Student: The target is a DUF1330 domain-containing protein from Noviherbaspirillum pedocola: MPNAYVVGKISVKDERKWVEYRNQVPATIAPWGGEVVFRGKKASDFAKENPYTDIVVIRFPSIEAAKAWEASPAYQSIIPLRQEAAEVMLTAYQA

The starting antibody Fv, numbered sequentially along each chain, is: VH: EVQLVESGGGLVQPGGSLRLSCAASGFTFSKYHMHWVRQAPGKGLEWVAYIGTFNGRTSYADSVKGRFTISADTSKNTAYLQMNSLRAEDTAVYYCARMEFVGGGTAYFDYWGQGTLVTVSS VL: DIQMTQSPSSLSASVGDRVTITCRASQSISDYLAWYQQKPGKAPKLLIYSADTLQSGVPSRFSGSRSGTDFTLTISSLQPEDFATYYCQQDLSYPLTFGQGTKVEIK

Here is the predicted structure of the unmutated complex.
Amino acid sequence: MPNAYVVGKISVKDERKWVEYRNQVPATIAPWGGEVVFRGKKASDFAKENPYTDIVVIRFPSIEAAKAWEASPAYQSIIPLRQEAAEVMLTAYQA
Amino acid sequence: EVQLVESGGGLVQPGGSLRLSCAASGFTFSKYHMHWVRQAPGKGLEWVAYIGTFNGRTSYADSVKGRFTISADTSKNTAYLQMNSLRAEDTAVYYCARMEFVGGGTAYFDYWGQGTLVTVSS
Amino acid sequence: DIQMTQSPSSLSASVGDRVTITCRASQSISDYLAWYQQKPGKAPKLLIYSADTLQSGVPSRFSGSRSGTDFTLTISSLQPEDFATYYCQQDLSYPLTFGQGTKVEIK
Repeated sequence: MPNAYVVGKISVKDERKWVEYRNQVPATIAPWGGEVVFRGKKASDFAKENPYTDIVVIRFPSIEAAKAWEASPAYQSIIPLRQEAAEVMLTAYQA
Repeated sequence: EVQLVESGGGLVQPGGSLRLSCAASGFTFSKYHMHWVRQAPGKGLEWVAYIGTFNGRTSYADSVKGRFTISADTSKNTAYLQMNSLRAEDTAVYYCARMEFVGGGTAYFDYWGQGTLVTVSS
Repeated sequence: DIQMTQSPSSLSASVGDRVTITCRASQSISDYLAWYQQKPGKAPKLLIYSADTLQSGVPSRFSGSRSGTDFTLTISSLQPEDFATYYCQQDLSYPLTFGQGTKVEIK
């Protein structure tokens, strides 16, 4: 089965709430086989402006696992915290 | 103090409709997910549906998909369950429940209403 | 969907007995399991979440444990107020599912 990647583009609104949210994400992805494979801060825009300052990439063993994670009670329950903490664009891609 | 009060239950014929309400107080409604759980007379608990009050996200048990619709009105701190095409097997006490989440992934129903009885009978 | 198979369906016990109720998940659910107590005519009450964490205000005679997909609720010394029906519930994924319940009756 092809891997899936969930890409989060992030602009932090409240740094302390962002840390609180971020610290909870690993426990939510683990039951679905998720693994953070990249974190970064924007250094430059080479073409067109990207309004987000940070990126995270999470690998899942399938698109079905990524969708199940996103829909899970555990992840859905921290979305209010995420929304207070940051502007987030969250997109799933299939390899 | 946290309170959940269900209303709208009653007797209805098969194929009929009812709308249940769950009036919530004592907490910030938009921070919680609201659920309906039902229990047929003498039977066990069956989860029915949830709504994320902030984002409108929903999920339903297979037994009610296409017939029931959960919704919420945050200005009234109230969740609703619209039940259509009712069947005898939908006869149950319907509870609303608040889902609490503690960091790291656990979720549980910490407050329940008293329940409202729906009877579907000819 | 994740099925929760609870056993026994009922049991009879005396005050002071050790009571064990088991619940098996049809697939791995990690620690995403809660136990509820329900008395007749009342809403369920949370006893244990995260498989083994006791809810505030619940007596210490209640405990939970996990071995793989098997989960156990234990009442170390049954009290008169513990005669009730007990349910397990998984909270890993929707649809949320309960075990069928275990009725604990006085012998």

Tutor: All structures and binding effects here are predicted rather than measured.

Student: Is VH H33Q predicted to improve on the starting design?

Tutor: Yes, an improvement. In CDR-H1, histidine lies against target Q76 and hydrogen-bonds to its backbone. Glutamine instead bonds to target S77 and the P73 backbone, so its flexible amide may suit this helix better. This becomes the running best.

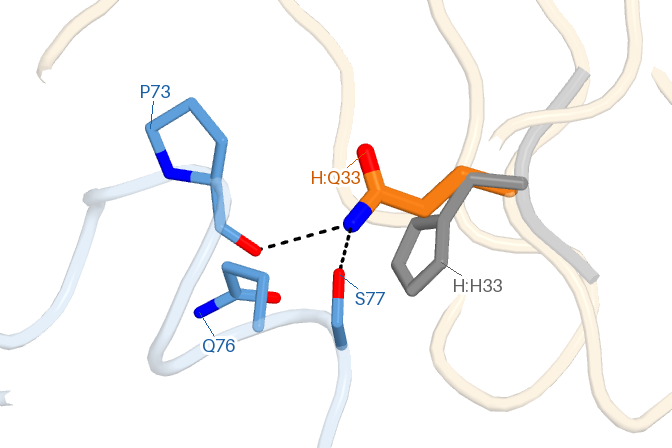
VH H33Q beside target P73, Q76 and S77, with the old side chain gray, the new one orange and target residues blue. In every panel, a dashed line is a polar contact in that particular model; some don't hold up in repeat predictions, and the text doesn't count them.

Student: Do VH M99S, VL L92R and VL Y94V together gain affinity?

Tutor: No, predicted affinity drops sharply. VH M99 and VL Y94 rest on target P73, and VL L92 on target P31 and W32. The variant cannot be placed reliably. Shrinking two side chains and charging a third plausibly spoils this nonpolar packing.

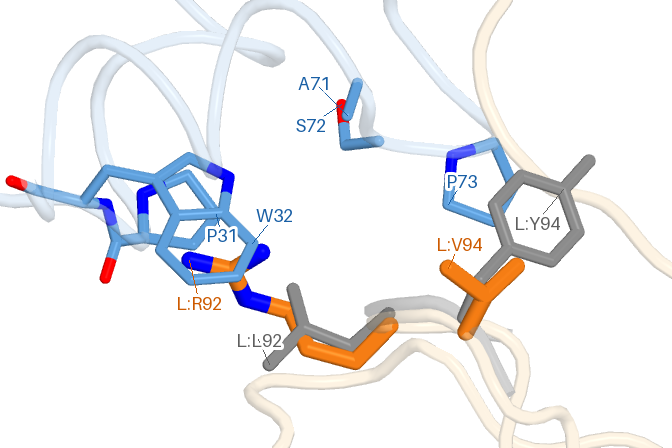
VL L92R and Y94V, overlaid on the earlier pose, with target P31, W32, A71, S72 and P73.

Student: Up, down or flat: how do VH F54Y, VL S30Y and VL D91S affect binding?

Tutor: Up, in the prediction. VH Y54 keeps phenylalanine's contacts with target I79, P80 and Q83 and adds a hydrogen bond to the Q76 backbone. VL Y30 reaches target P31, where serine had no stable contact. VL S91 sheds a charge and, like aspartate, only grazes target P73. The credit cannot be divided, and all three carry forward.

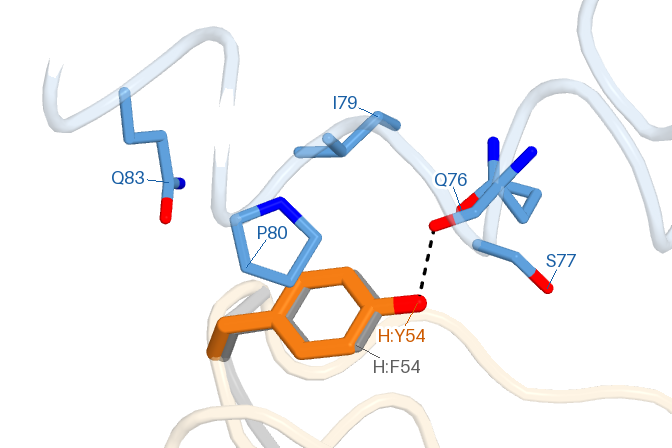
VH F54Y with target Q76, S77, I79, P80 and Q83.

Student: Would VH Y54W, VH G103L and VL S93F beat the running best?

Tutor: No, a large predicted step backward. Originally, VH Y54 bonds to target Q76, VH G103 skims Q24 and VL S93 touches W32. No dependable pose emerges after all three grow, so crowding is only a guess.

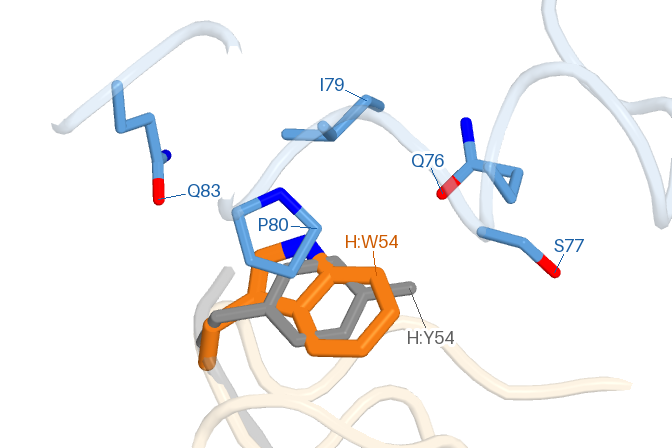
VH Y54W with target Q76, S77, I79, P80 and Q83.

Student: Is VL Y32F a gain-of-affinity swap?

Tutor: No, predicted affinity is essentially unchanged. This CDR-L1 ring still covers target P31, though it loses A74. The hydroxyl seems dispensable, but without a gain, tyrosine stays.

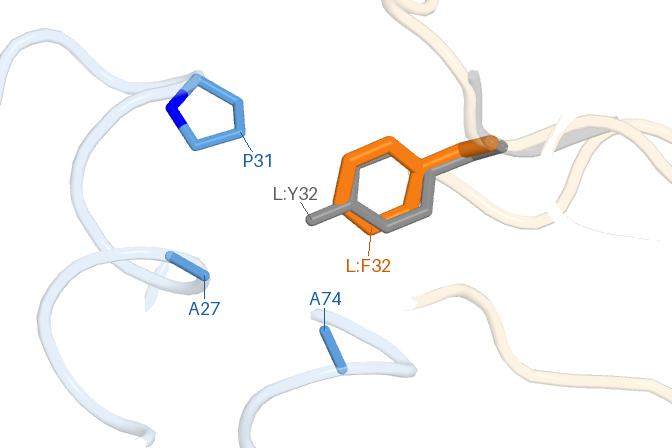
VL Y32F with target A27, P31 and A74.

Student: Up, down or flat for VL Y30D, S91F and L92V?

Tutor: Far down, as modelled. VL D30 loses the ring's contact with target P31, and the shorter V92 holds target W32 but also loses P31. VL F91 merely brushes target P73 and A74. Uncovering P31 may be the cost, though no swap is isolated.

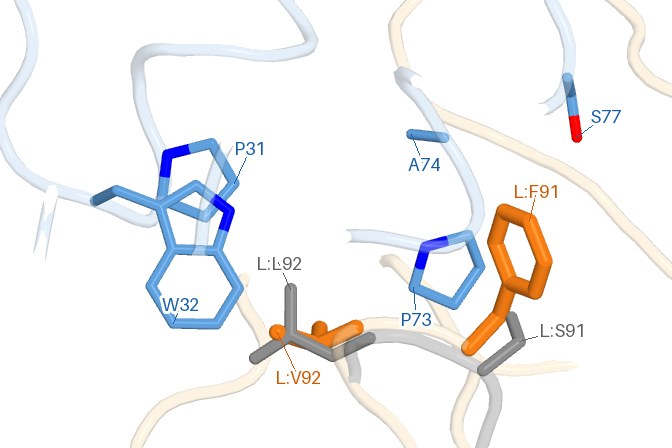
VL L92V and S91F with target P31, W32, P73, A74 and S77.

Student: Is VL S93A expected to improve on the running best?

Tutor: No, roughly equal. Alanine meets target W32 as serine does, suggesting that this CDR-L3 contact needs no hydroxyl. Serine stays.

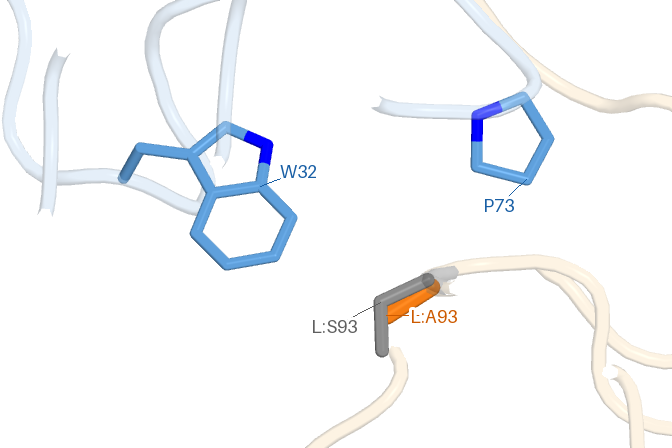
VL S93A with target W32 and P73.

Student: Is there an affinity gain from VH R57F, VL Y30V and VL L92V?

Tutor: No, a large predicted loss. VH F57 cannot replace arginine's salt bridge to target E70. VL V30 still touches target P31, but V92 does not. The pose also shifts, and VH Y54 loses its backbone hydrogen bond to target Q83. Several losses may add up.

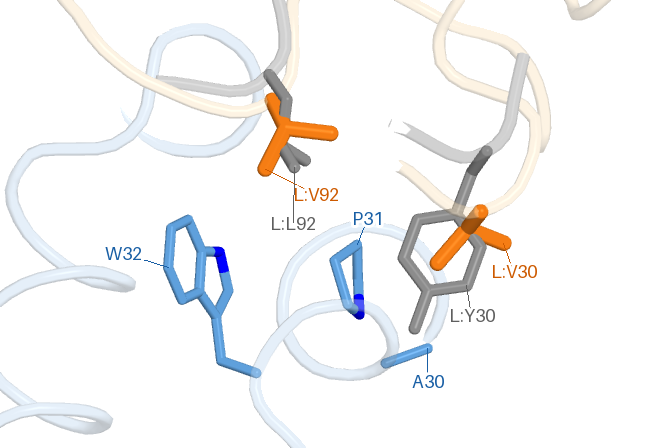
VL L92V and Y30V with target A30, P31 and W32.

Student: Which way does binding go with VH Y54H, VL Y30F and VL L92M?

Tutor: Down, by prediction. Both VL replacements keep their contacts. VH H54 still lies against target I79 and P80 but loses the hydrogen bonds to Q76 and Q83. Elsewhere, VH K31 loses its salt bridge to target E84, and VH Q33 its bond to S77. That points toward the VH swap without proving it.

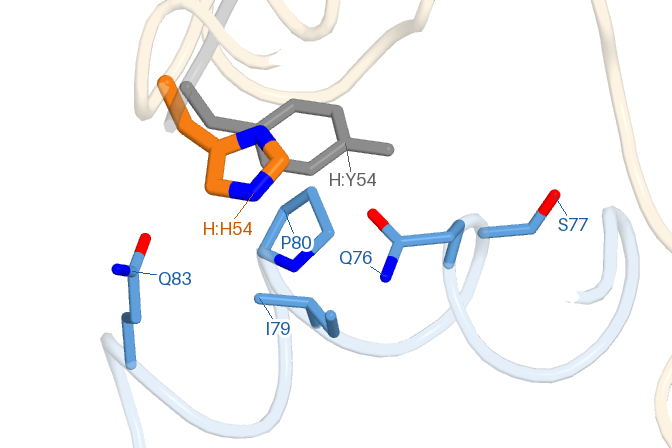
VH Y54H with target Q76, S77, I79, P80 and Q83.

Student: Does VL S93V outdo the running best?

Tutor: No, they are predicted to be about equal. Valine also rests on target W32, so this spot seems to accept various small side chains without rewarding extra nonpolar surface.

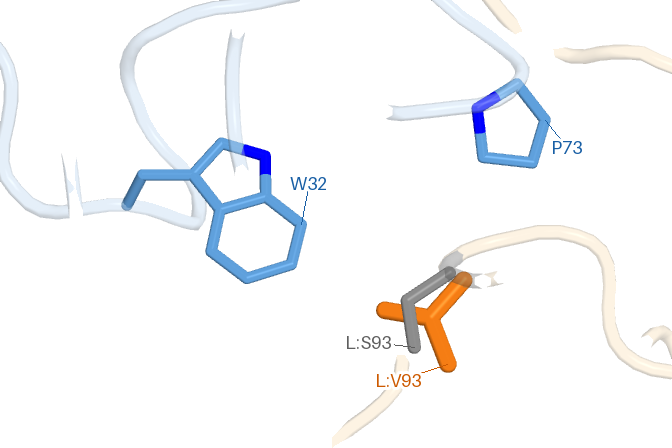
VL S93V with target W32 and P73.

Student: Does VH G103L alone raise affinity?

Tutor: No, computed affinity holds about level. Leucine turns a glancing contact with target Q24 into real packing, while VH K31 loses contact with P80. Glycine stays. Since leucine is tolerated alone, its earlier trio's setback probably involves VH Y54W or VL S93F.

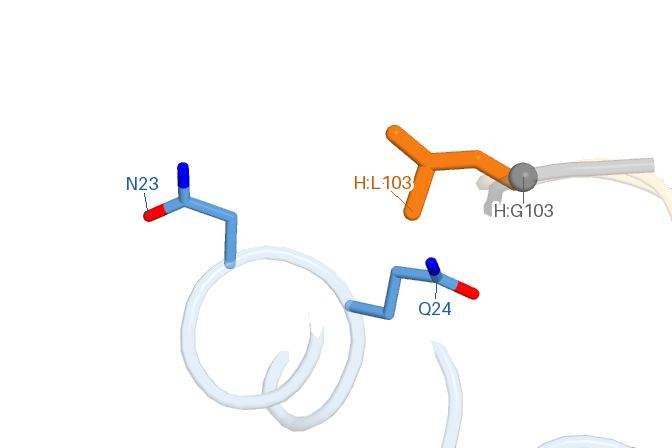
VH G103L with target N23 and Q24.

Student: Up, down or flat for VH R57I?

Tutor: Down, as predicted binding goes. The CDR-H2 salt bridge to target E70 disappears, and isoleucine hardly reaches Q76. VH K31 also loses target P80, and VH Y54 its backbone bond to Q83. Together with the phenylalanine variant, this suggests that E70 wants a positive partner.

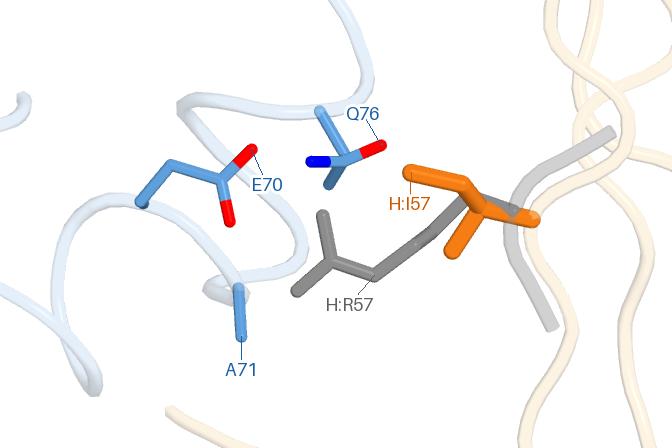
VH R57I with target E70, A71 and Q76.

Student: Is VH G104A an improvement on the running best?

Tutor: No, roughly equal in the prediction. Glycine skims target Q24 and A27, and alanine only A27, while VH F101 picks up Q24. The methyl seems to fit without adding much, so glycine remains.

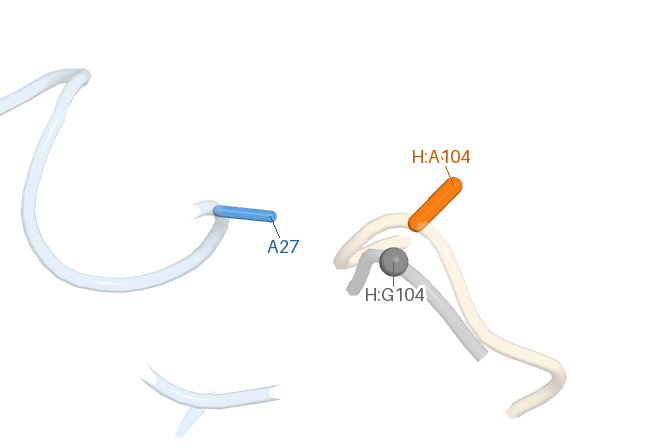
VH G104A with target A27.

Student: Is VH A107G a gain-of-affinity swap?

Tutor: Yes, predicted affinity improves. Alanine scarcely meets target S77, and glycine makes no lasting contact, so the effect looks indirect. VH F101 gains target P73 while losing I78, and the VH G104 backbone bonds to target Q24, although VH Q33 loses its bond to S77. Removing the methyl may let CDR-H3 settle differently. This is the new running best.

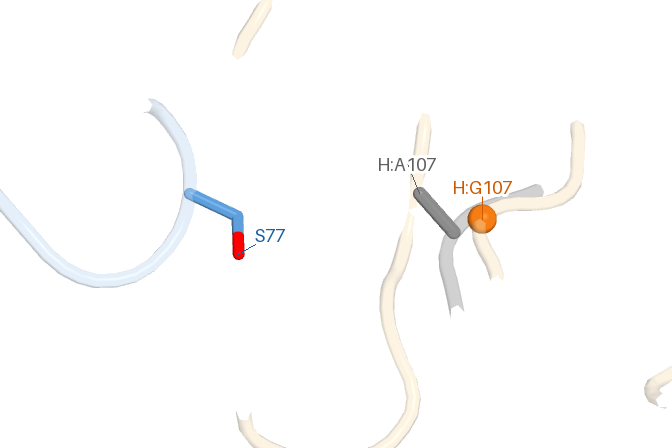
VH A107G with target S77.

Student: Up, down or flat with VH F101Y, VH G105I and VL L92V?

Tutor: Steeply down, in the model. Of phenylalanine's partners, target P73, A74 and S77, VH Y101 keeps only S77. VH I105 loses glycine's faint touch on target A74, and VL V92 loses P31 and only grazes W32. VH Q33 also loses its bond to target P73. Every variant carrying L92V fares badly, but each has other swaps too.

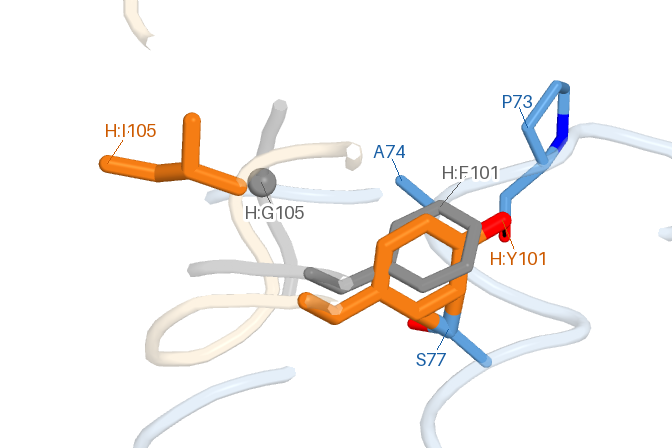
VH F101Y and G105I with target P73, A74 and S77.

Student: Is VL L96K predicted to better the running best?

Tutor: No, a big step backward. Leucine only brushes target P73, yet with lysine no credible pose appears. That slight contact doesn't explain the loss; perhaps a charge is costly in this nonpolar spot.

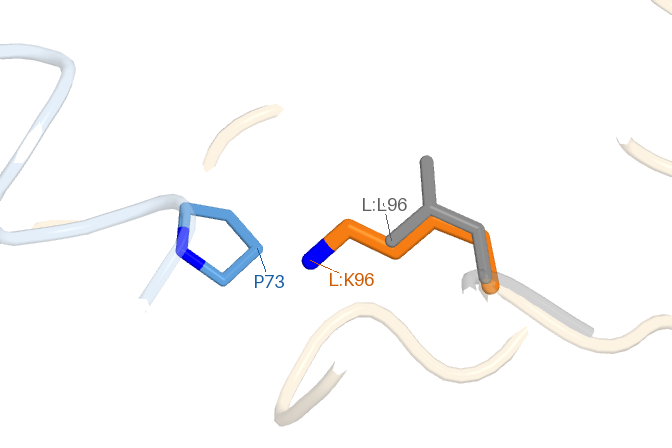
VL L96K, overlaid on the earlier pose, with target P73.

Student: Does VH Q33Y increase affinity?

Tutor: No, predicted affinity falls a long way. Tyrosine trades glutamine's bond to the target P73 backbone for packing and a hydrogen bond on Q76. VH R57 also gains contact with Q76, but VH N55 loses its bond there. Histidine likewise favors Q76 and trails glutamine, so reaching P73 may be what matters.

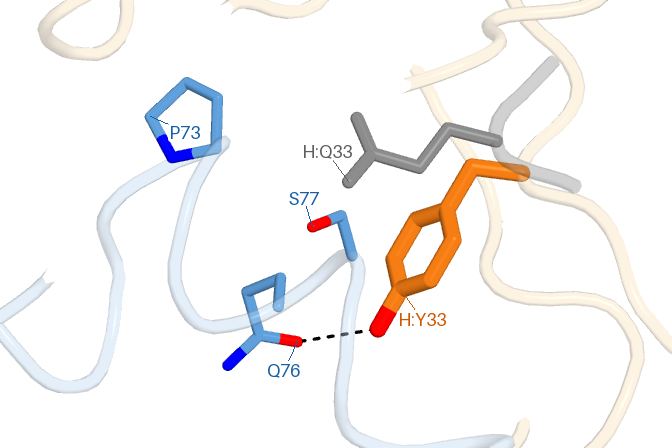
VH Q33Y with target P73, Q76 and S77.

Student: Which design is best overall?

Tutor: The one carrying VH H33Q, F54Y and A107G with VL S30Y and D91S. It is predicted to bind far better than the start, with a confidently modelled interface: VH: EVQLVESGGGLVQPGGSLRLSCAASGFTFSKYQMHWVRQAPGKGLEWVAYIGTYNGRTSYADSVKGRFTISADTSKNTAYLQMNSLRAEDTAVYYCARMEFVGGGTGYFDYWGQGTLVTVSS VL: DIQMTQSPSSLSASVGDRVTITCRASQSIYDYLAWYQQKPGKAPKLLIYSADTLQSGVPSRFSGSRSGTDFTLTISSLQPEDFATYYCQQSLSYPLTFGQGTKVEIK

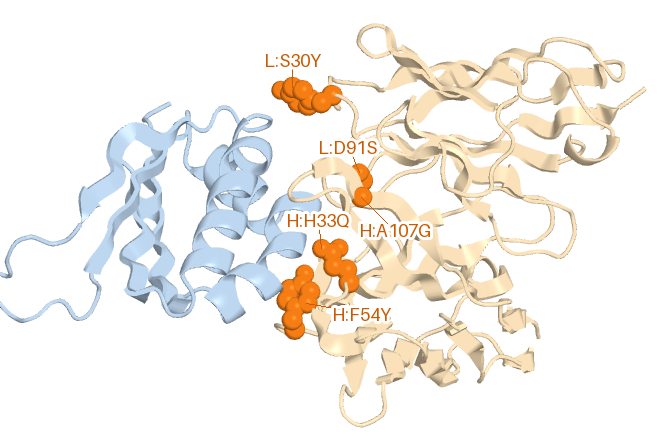
The final complex, with the target pale blue, the binder pale orange and side chains changed from the start as orange spheres.

Student: What does this target want from a binder?

Tutor: The predictions favor well-placed polar partners along its helices: VH Q33 for the P73 backbone, VH N55 for Q76, and VH Y54 bonding to the Q76 backbone while covering I79 and P80. Positive VH R57 and K31 pair with target E70 and E84.

They also favor nonpolar cover: VH F101 and VL Y94 on target P73, the VL Y30 and Y32 rings on P31, and VL L92 spanning P31 and W32. Glycine is preferred to alanine at VH 107, while serine, alanine or valine serves at VL 93.

Avoid tyrosine at VH 33, a hydrophobic replacement for VH R57 and lysine at VL 96. Shortening VL L92 or enlarging VH Y54 also looks risky, though that evidence comes only from combined swaps.